# Minibinder substitutions against a Pseudoalteromonas PAAR protein

The target was a PAAR domain-containing protein from Pseudoalteromonas.

Target sequence: MPAISLNKAQTNLHDDYNPATVAAAQNTFKVGGEAVLCVGDVLSVHLHSKDSKLPPHAGQTVTKGAPGFTIGRKAVARVGDVSSCNAKIEDGFAQFIVGNKGGAA

Starting minibinder: QPVVIPDDTINITFTDKNGKTHTIKATLKGKGKKNIKDILKALKKFEKKLKKLGKSSFSPGDKFFQELLKSLKEALKQ

The predicted pose of the binder on its target:
């Protein structure tokens, strides 16, 4: 089952672009002292890992989350959930697992 | 023939100072604040069960448990 993702979680390297960090927009619900990530939360600007002259990934957001767990009408994000640039969240809080199914596919 | 989509399950684990893991399971029903209430109820029931068994020594999860309770209560006020 996928772990809940928190403010400053890192993503994978994707399409040769460097990992990003994700910033939580809400700060009402926290786990382990950090705000929980949701759909719509913004990824940091990140550059192509091999060619810094290629356009940066900017303004990318989390696009999928847990279908049954919402905060402020936005689904909670988990390890393996995807963003608009196909980055996937890699960091989570292992003590807090969200979902009725084993990990992300 | 619609697949019944069960409420989502939340598993929360705490490891006590003796290395023993405690798992709390919450079934989420509905959305938004209902999700928060379901988790909070599960944590409170677990806390009461531990107190009855005389297990007041779990750590490092003790601080996490109390801070999670506080955060859930704050989320309900929103």
């Amino acid at each position: 089952m996928p772990a809940i993702s928190l403010n400053k979680a890192q993503t994978n390297l994707h399409d040769d672009y460097n990992p990003a960090t994700v910033a939580a927009a809400q700060n009402t619900f926290k786990v382990g002292g950090e705000a929980v990530l949701c759909v719509g939360d913004v990824l940091s600007v990140h550059l192509h890992s091999k060619d810094s002259k290629l356009p940066p990934h900017a303004g990318q957001t989390v696009t999928k989350g847990a279908p049954g767990f919402t905060i402020g009408r936005k689904a909670v994000a988990r390890v393996g959930d995807v963003s608009s640039c196909n980055a996937k969240i890699e960091d989570g809080f292992a003590q807090f697992i969200v979902g009725n199914k084993g990990g992300a596919a | 023939q619609p697949v019944v989509i069960p409420d989502d399950t939340i598993n929360i684990t705490f490891t006590d100072k003796n290395g023993k893991t405690h798992t709390i399971k919450a079934t989420l029903k509905g959305k938004g604040k209902k999700n928060i209430k379901d988790i909070l109820k599960a944590l409170k029931k677990f806390e009461k069960k531990l107190k009855k068994l005389g297990k007041s020594s779990f750590s490092p999860g003790d601080k996490f448990f109390q801070e999670l309770l506080k955060s859930l209560k704050e989320a309900l006020k929103q």

All structures and outcomes here came from computational predictions, and no affinity was measured.

## D8V

Binder Asp8, in the loop just before the first strand, had no lasting contact with the target. With valine there, the mutant ranked far lower than the starting design and could not be placed reliably on the target. The contacts did not explain this, though aspartate may have supported a local backbone shape that β-branched valine disfavors.

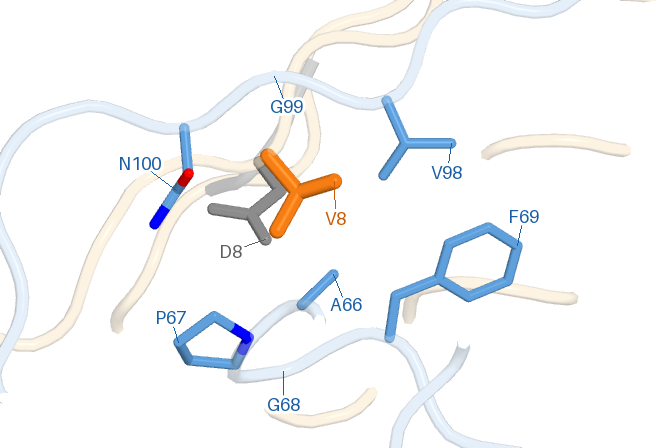
D8V near target Pro67, Phe69, Val98 and Gly99, with the old side chain in gray, the new one in orange and target residues in blue. Only one of the repeated predictions is pictured each time, with dashes for its possible hydrogen bonds; the text goes by what most predictions agree on, which may be fewer bonds.

## T13P

Thr13, on the binder's first strand, formed backbone hydrogen bonds with target Gln95. Proline was predicted to be severely damaging, leaving no dependable model of the complex. It lacks an amide hydrogen and fits poorly in strands, so it probably disrupted the backbone pairing.

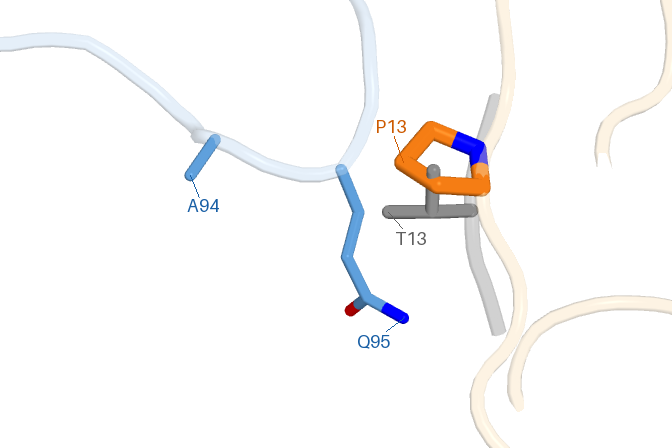
T13P beside target Ala94 and Gln95.

## I10F

On the same strand, binder Ile10 nestled against target Phe69, Phe96 and Val98. Predicted affinity fell sharply with phenylalanine, and the binding mode became uncertain. The ring kept the position hydrophobic but may have been too bulky for the space.

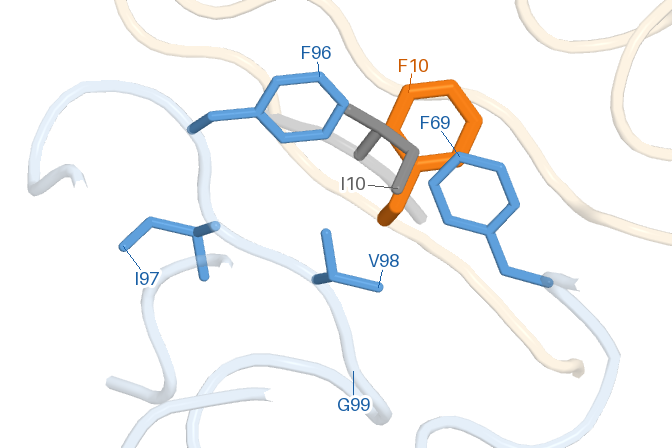
I10F with target Phe69, Phe96 and Val98.

## I10S

This substitution put small, polar serine in place of the binder isoleucine that touched target Phe69, Phe96 and Val98. The mutant ranked far lower, and no convincing complex emerged. Serine would likely leave that hydrophobic patch underfilled.

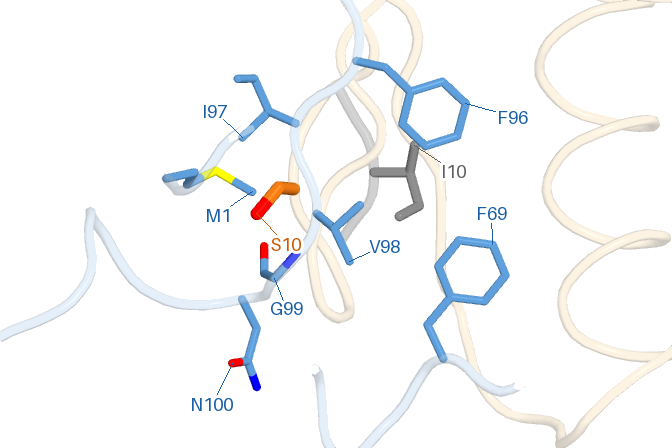
I10S overlaid on the earlier design's pose, near target Phe69, Phe96 and Val98.

## F14Y

Binder Phe14, farther along the first strand, only grazed target Gln95. Tyrosine was predicted to be tolerated, with essentially no change in rank, and the starting sequence remained the working design. The new ring made no persistent target contact, which suggested that the extra hydroxyl had little bearing on the interface.

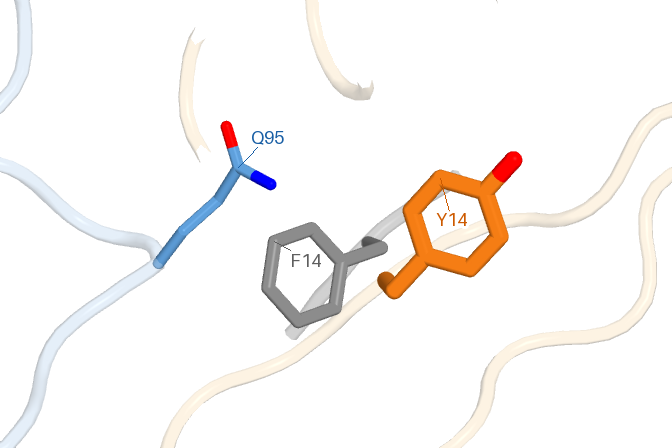
F14Y near target Gln95.

## I10T

Threonine shares the β-branching of binder Ile10, which filled the space by target Phe69, Phe96 and Val98. The substitution was predicted to impair binding severely, and the binder's placement was unreliable. Branching alone was apparently insufficient. Together, the three replacements suggested a need for both isoleucine's size and its nonpolar character.

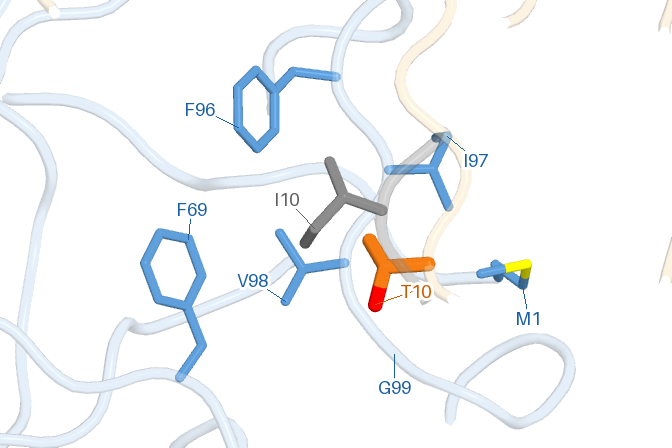
I10T overlaid on the earlier design's pose, near target Phe69, Phe96 and Val98.

## L28Y

Leu28, in a binder loop, rested against target Phe69. The tyrosine mutant ranked about level with the working design and was not carried forward. Tyr28 kept the Phe69 contact, reached target Ala66 and Val98, and hydrogen-bonded to the backbone of target Gly99. The cost of accommodating the larger, more polar group may have offset these additions.

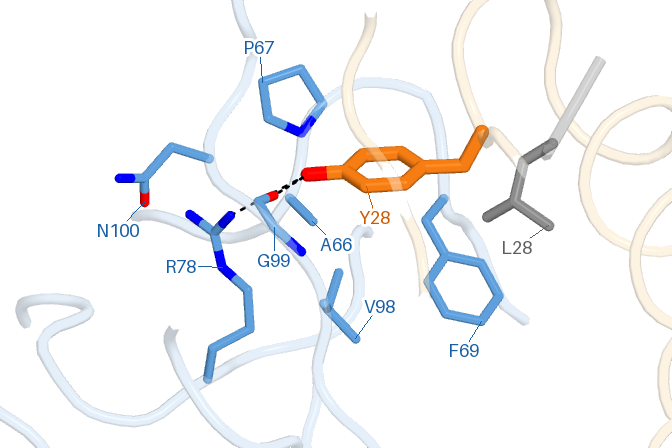
L28Y with target Ala66, Phe69, Val98 and Gly99.

## S71Y

Ser71, on the binder's second helix, lay against target Lys30 and hydrogen-bonded to its backbone. With tyrosine, predicted affinity fell steeply and no trustworthy pose was found. So close to the target's main chain, a large ring probably could neither fit nor reproduce serine's hydrogen bond.

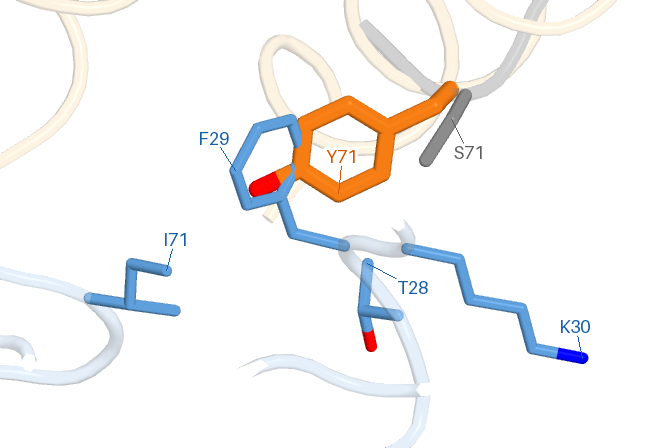
S71Y overlaid on the earlier design's pose, beside target Thr28, Phe29 and Lys30.

## I12E

Binder Ile12 leaned from the first strand onto target Phe96. Glutamate was predicted to be highly damaging, and the complex could no longer be modelled with confidence. The likely cause was the loss of hydrophobic packing, compounded by burying a charge against an aromatic ring.

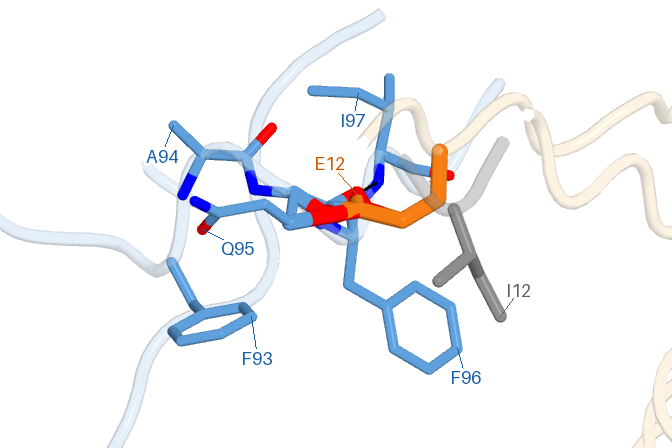
I12E near target Phe93, Gln95 and Phe96.

## I36L

Ile36, on the binder's first helix, made no consistent contact with the target. Leucine was predicted to improve binding, and this mutant became the working design. Leu36 touched both target Phe29 and Phe69. Leucine branches one carbon farther from the backbone than isoleucine, which plausibly brought the same hydrophobic bulk within reach of the rings.

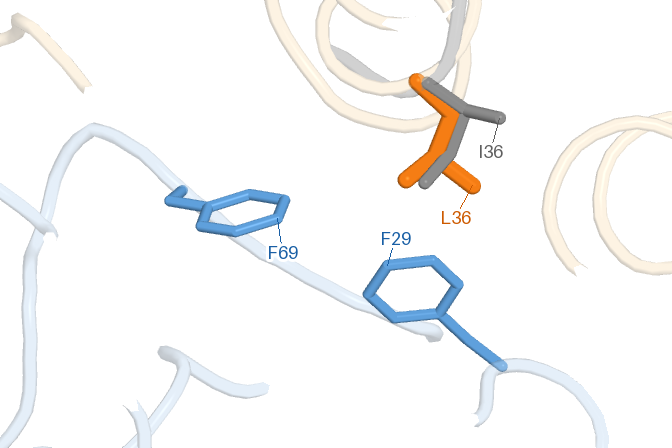
I36L with target Phe29 and Phe69.

## Q78H

The binder's C-terminal residue, Gln78, sat against target Thr28. Histidine left predicted affinity about the same as in the I36L working design, so glutamine stayed. His78 did not hold on to the target, implying that this terminal contact contributed little.

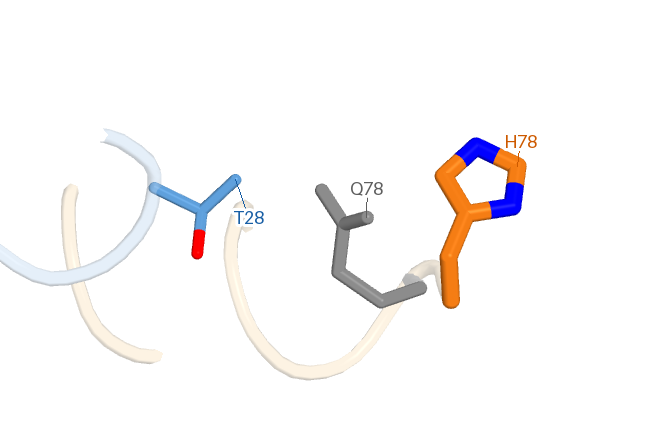
Q78H near target Thr28.

## S71I

Here nonpolar isoleucine replaced binder Ser71, which touched target Lys30 and hydrogen-bonded to its backbone. The mutant ranked far below the working design, with no well-defined binding mode. Like tyrosine, isoleucine added bulk and removed the short-reach hydroxyl. Either crowding or the lost hydrogen bond could have been responsible.

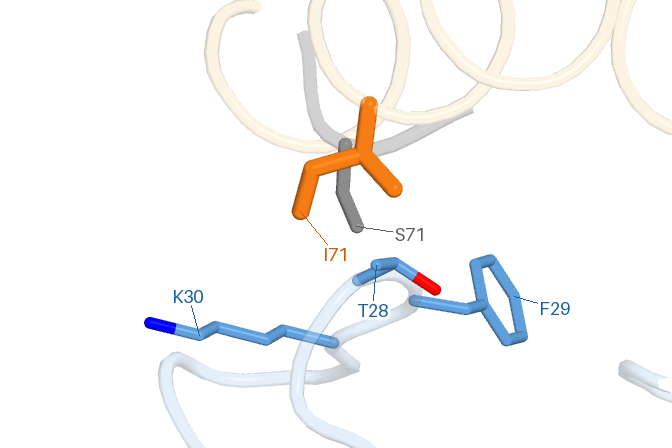
S71I overlaid on the earlier design's pose, beside target Thr28, Phe29 and Lys30.

## T13D

Aspartate was substituted for binder Thr13, whose backbone paired with target Gln95. It was predicted to be tolerated, ranking about the same, and was not adopted. Asp13 preserved the hydrogen bonds and also rested against Gln95. Set beside the proline result, this suggested that the backbone mattered more here than the side chain.

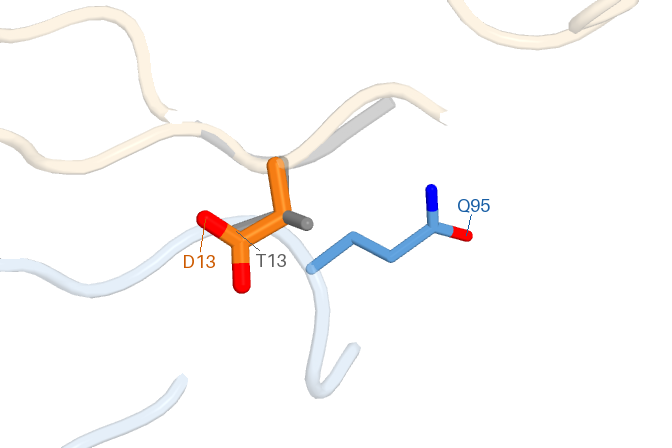
T13D beside target Gln95.

## N11L

Binder Asn11, within the first strand, was hydrogen-bonded to target Ile97, main chain to main chain. Predicted affinity rose with leucine, and the working design now carried both I36L and N11L.

Leu11 kept the same backbone pairing, while new contacts appeared along the binder's N-terminal loop. Val3 touched target Met1, Val4 touched target Lys101, and Ile5 formed a backbone hydrogen bond with target Asn100. Leucine suits strands better than asparagine does, so it may have steadied this strand and helped the preceding loop settle onto the target.

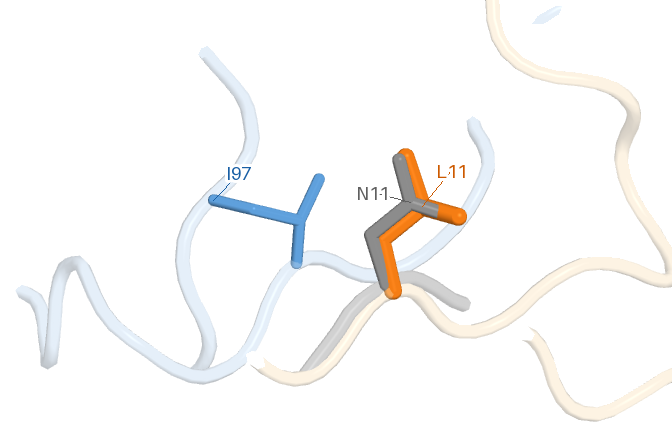
N11L beside target Ile97.

## L28M

Flexible, unbranched methionine took the place of binder Leu28, the loop residue against target Phe69. This was predicted to impair binding greatly relative to the working design.

Met28 touched target Gly68, Phe69, Val98 and Gly99, and binder Asn35 gained a hydrogen bond to the Gly68 backbone. However, binder Val3, Val4 and Ile5 lost their packing with target Met1, Lys101 and Gly99, respectively. Methionine may have shifted the fit at the N-terminal loop's expense. Size alone seemed an unlikely explanation, since tyrosine had been tolerated, although that was before the other substitutions were adopted.

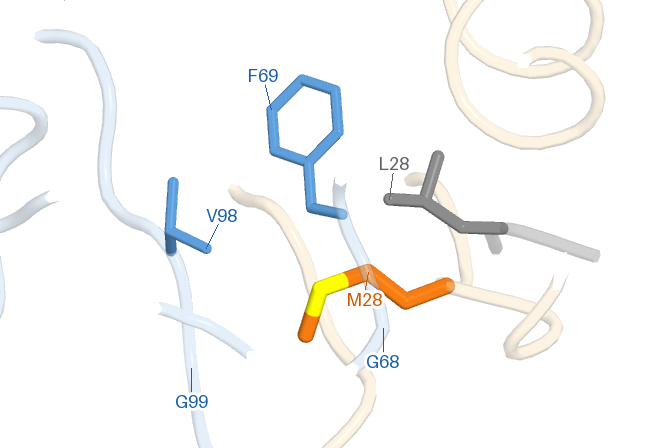
L28M with target Gly68, Phe69, Val98 and Gly99.

## F64L

Phe64, on the binder's second helix, contacted target Val31, Phe93 and Gln95. The leucine mutant ranked lower and was set aside. Leu64 still met Phe93 and Gln95 but no longer reached Val31, and binder Ile5 and Asp7 lost hydrogen bonds to the backbone of target Lys101. The smaller side chain probably covered this patch less fully, though its link to the changes in the loop was unclear.

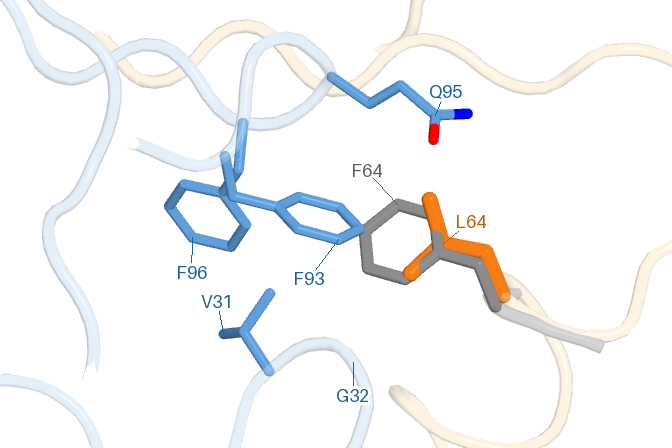
F64L with target Val31, Phe93 and Gln95.

## What the predictions favored

The best design combined I36L and N11L. It ranked far higher than the starting design, and its interface was predicted with confidence.

Final minibinder: QPVVIPDDTILITFTDKNGKTHTIKATLKGKGKKNLKDILKALKKFEKKLKKLGKSSFSPGDKFFQELLKSLKEALKQ

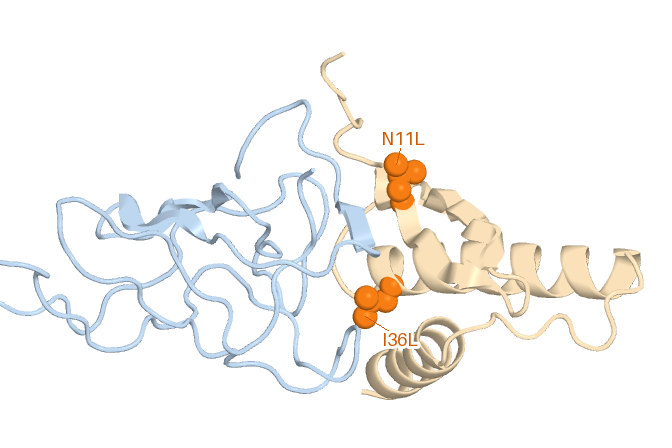
The final complex, with the target in pale blue, the binder in pale orange and the substituted side chains, Leu11 and Leu36, as orange spheres.

The predictions favored a binder strand paired along the target's backbone, with Thr9 opposite target Gly99, Leu11 opposite Ile97 and Thr13 opposite Gln95. Leucine outranked asparagine at binder position 11, while position 13 accepted threonine or aspartate. Ahead of the strand, binder Ile5 and Asp7 extended the hydrogen bonding to the backbone of target Asn100 through Gly102.

The target's Phe29, Phe69, Phe96 and Val98 called for well-fitted aliphatic partners: isoleucine at binder positions 10 and 12, and leucine at 36. Binder Ile39, Leu68, Leu72 and Ala75 also covered this surface but were never varied. Position 64 favored an aromatic ring spanning target Val31 and Phe93, and position 71 favored a small serine that could hydrogen-bond to the backbone of target Lys30. Binder positions 14 and 78 each accepted the one alternative tried.

The predictions argued against proline in the paired strand, polar or charged residues facing target Phe96, extra bulk at binder positions 10 and 71, valine at 8 and methionine at 28. Extra local contacts were not enough to raise the rank, especially when the binder's N-terminal loop lost contacts of its own.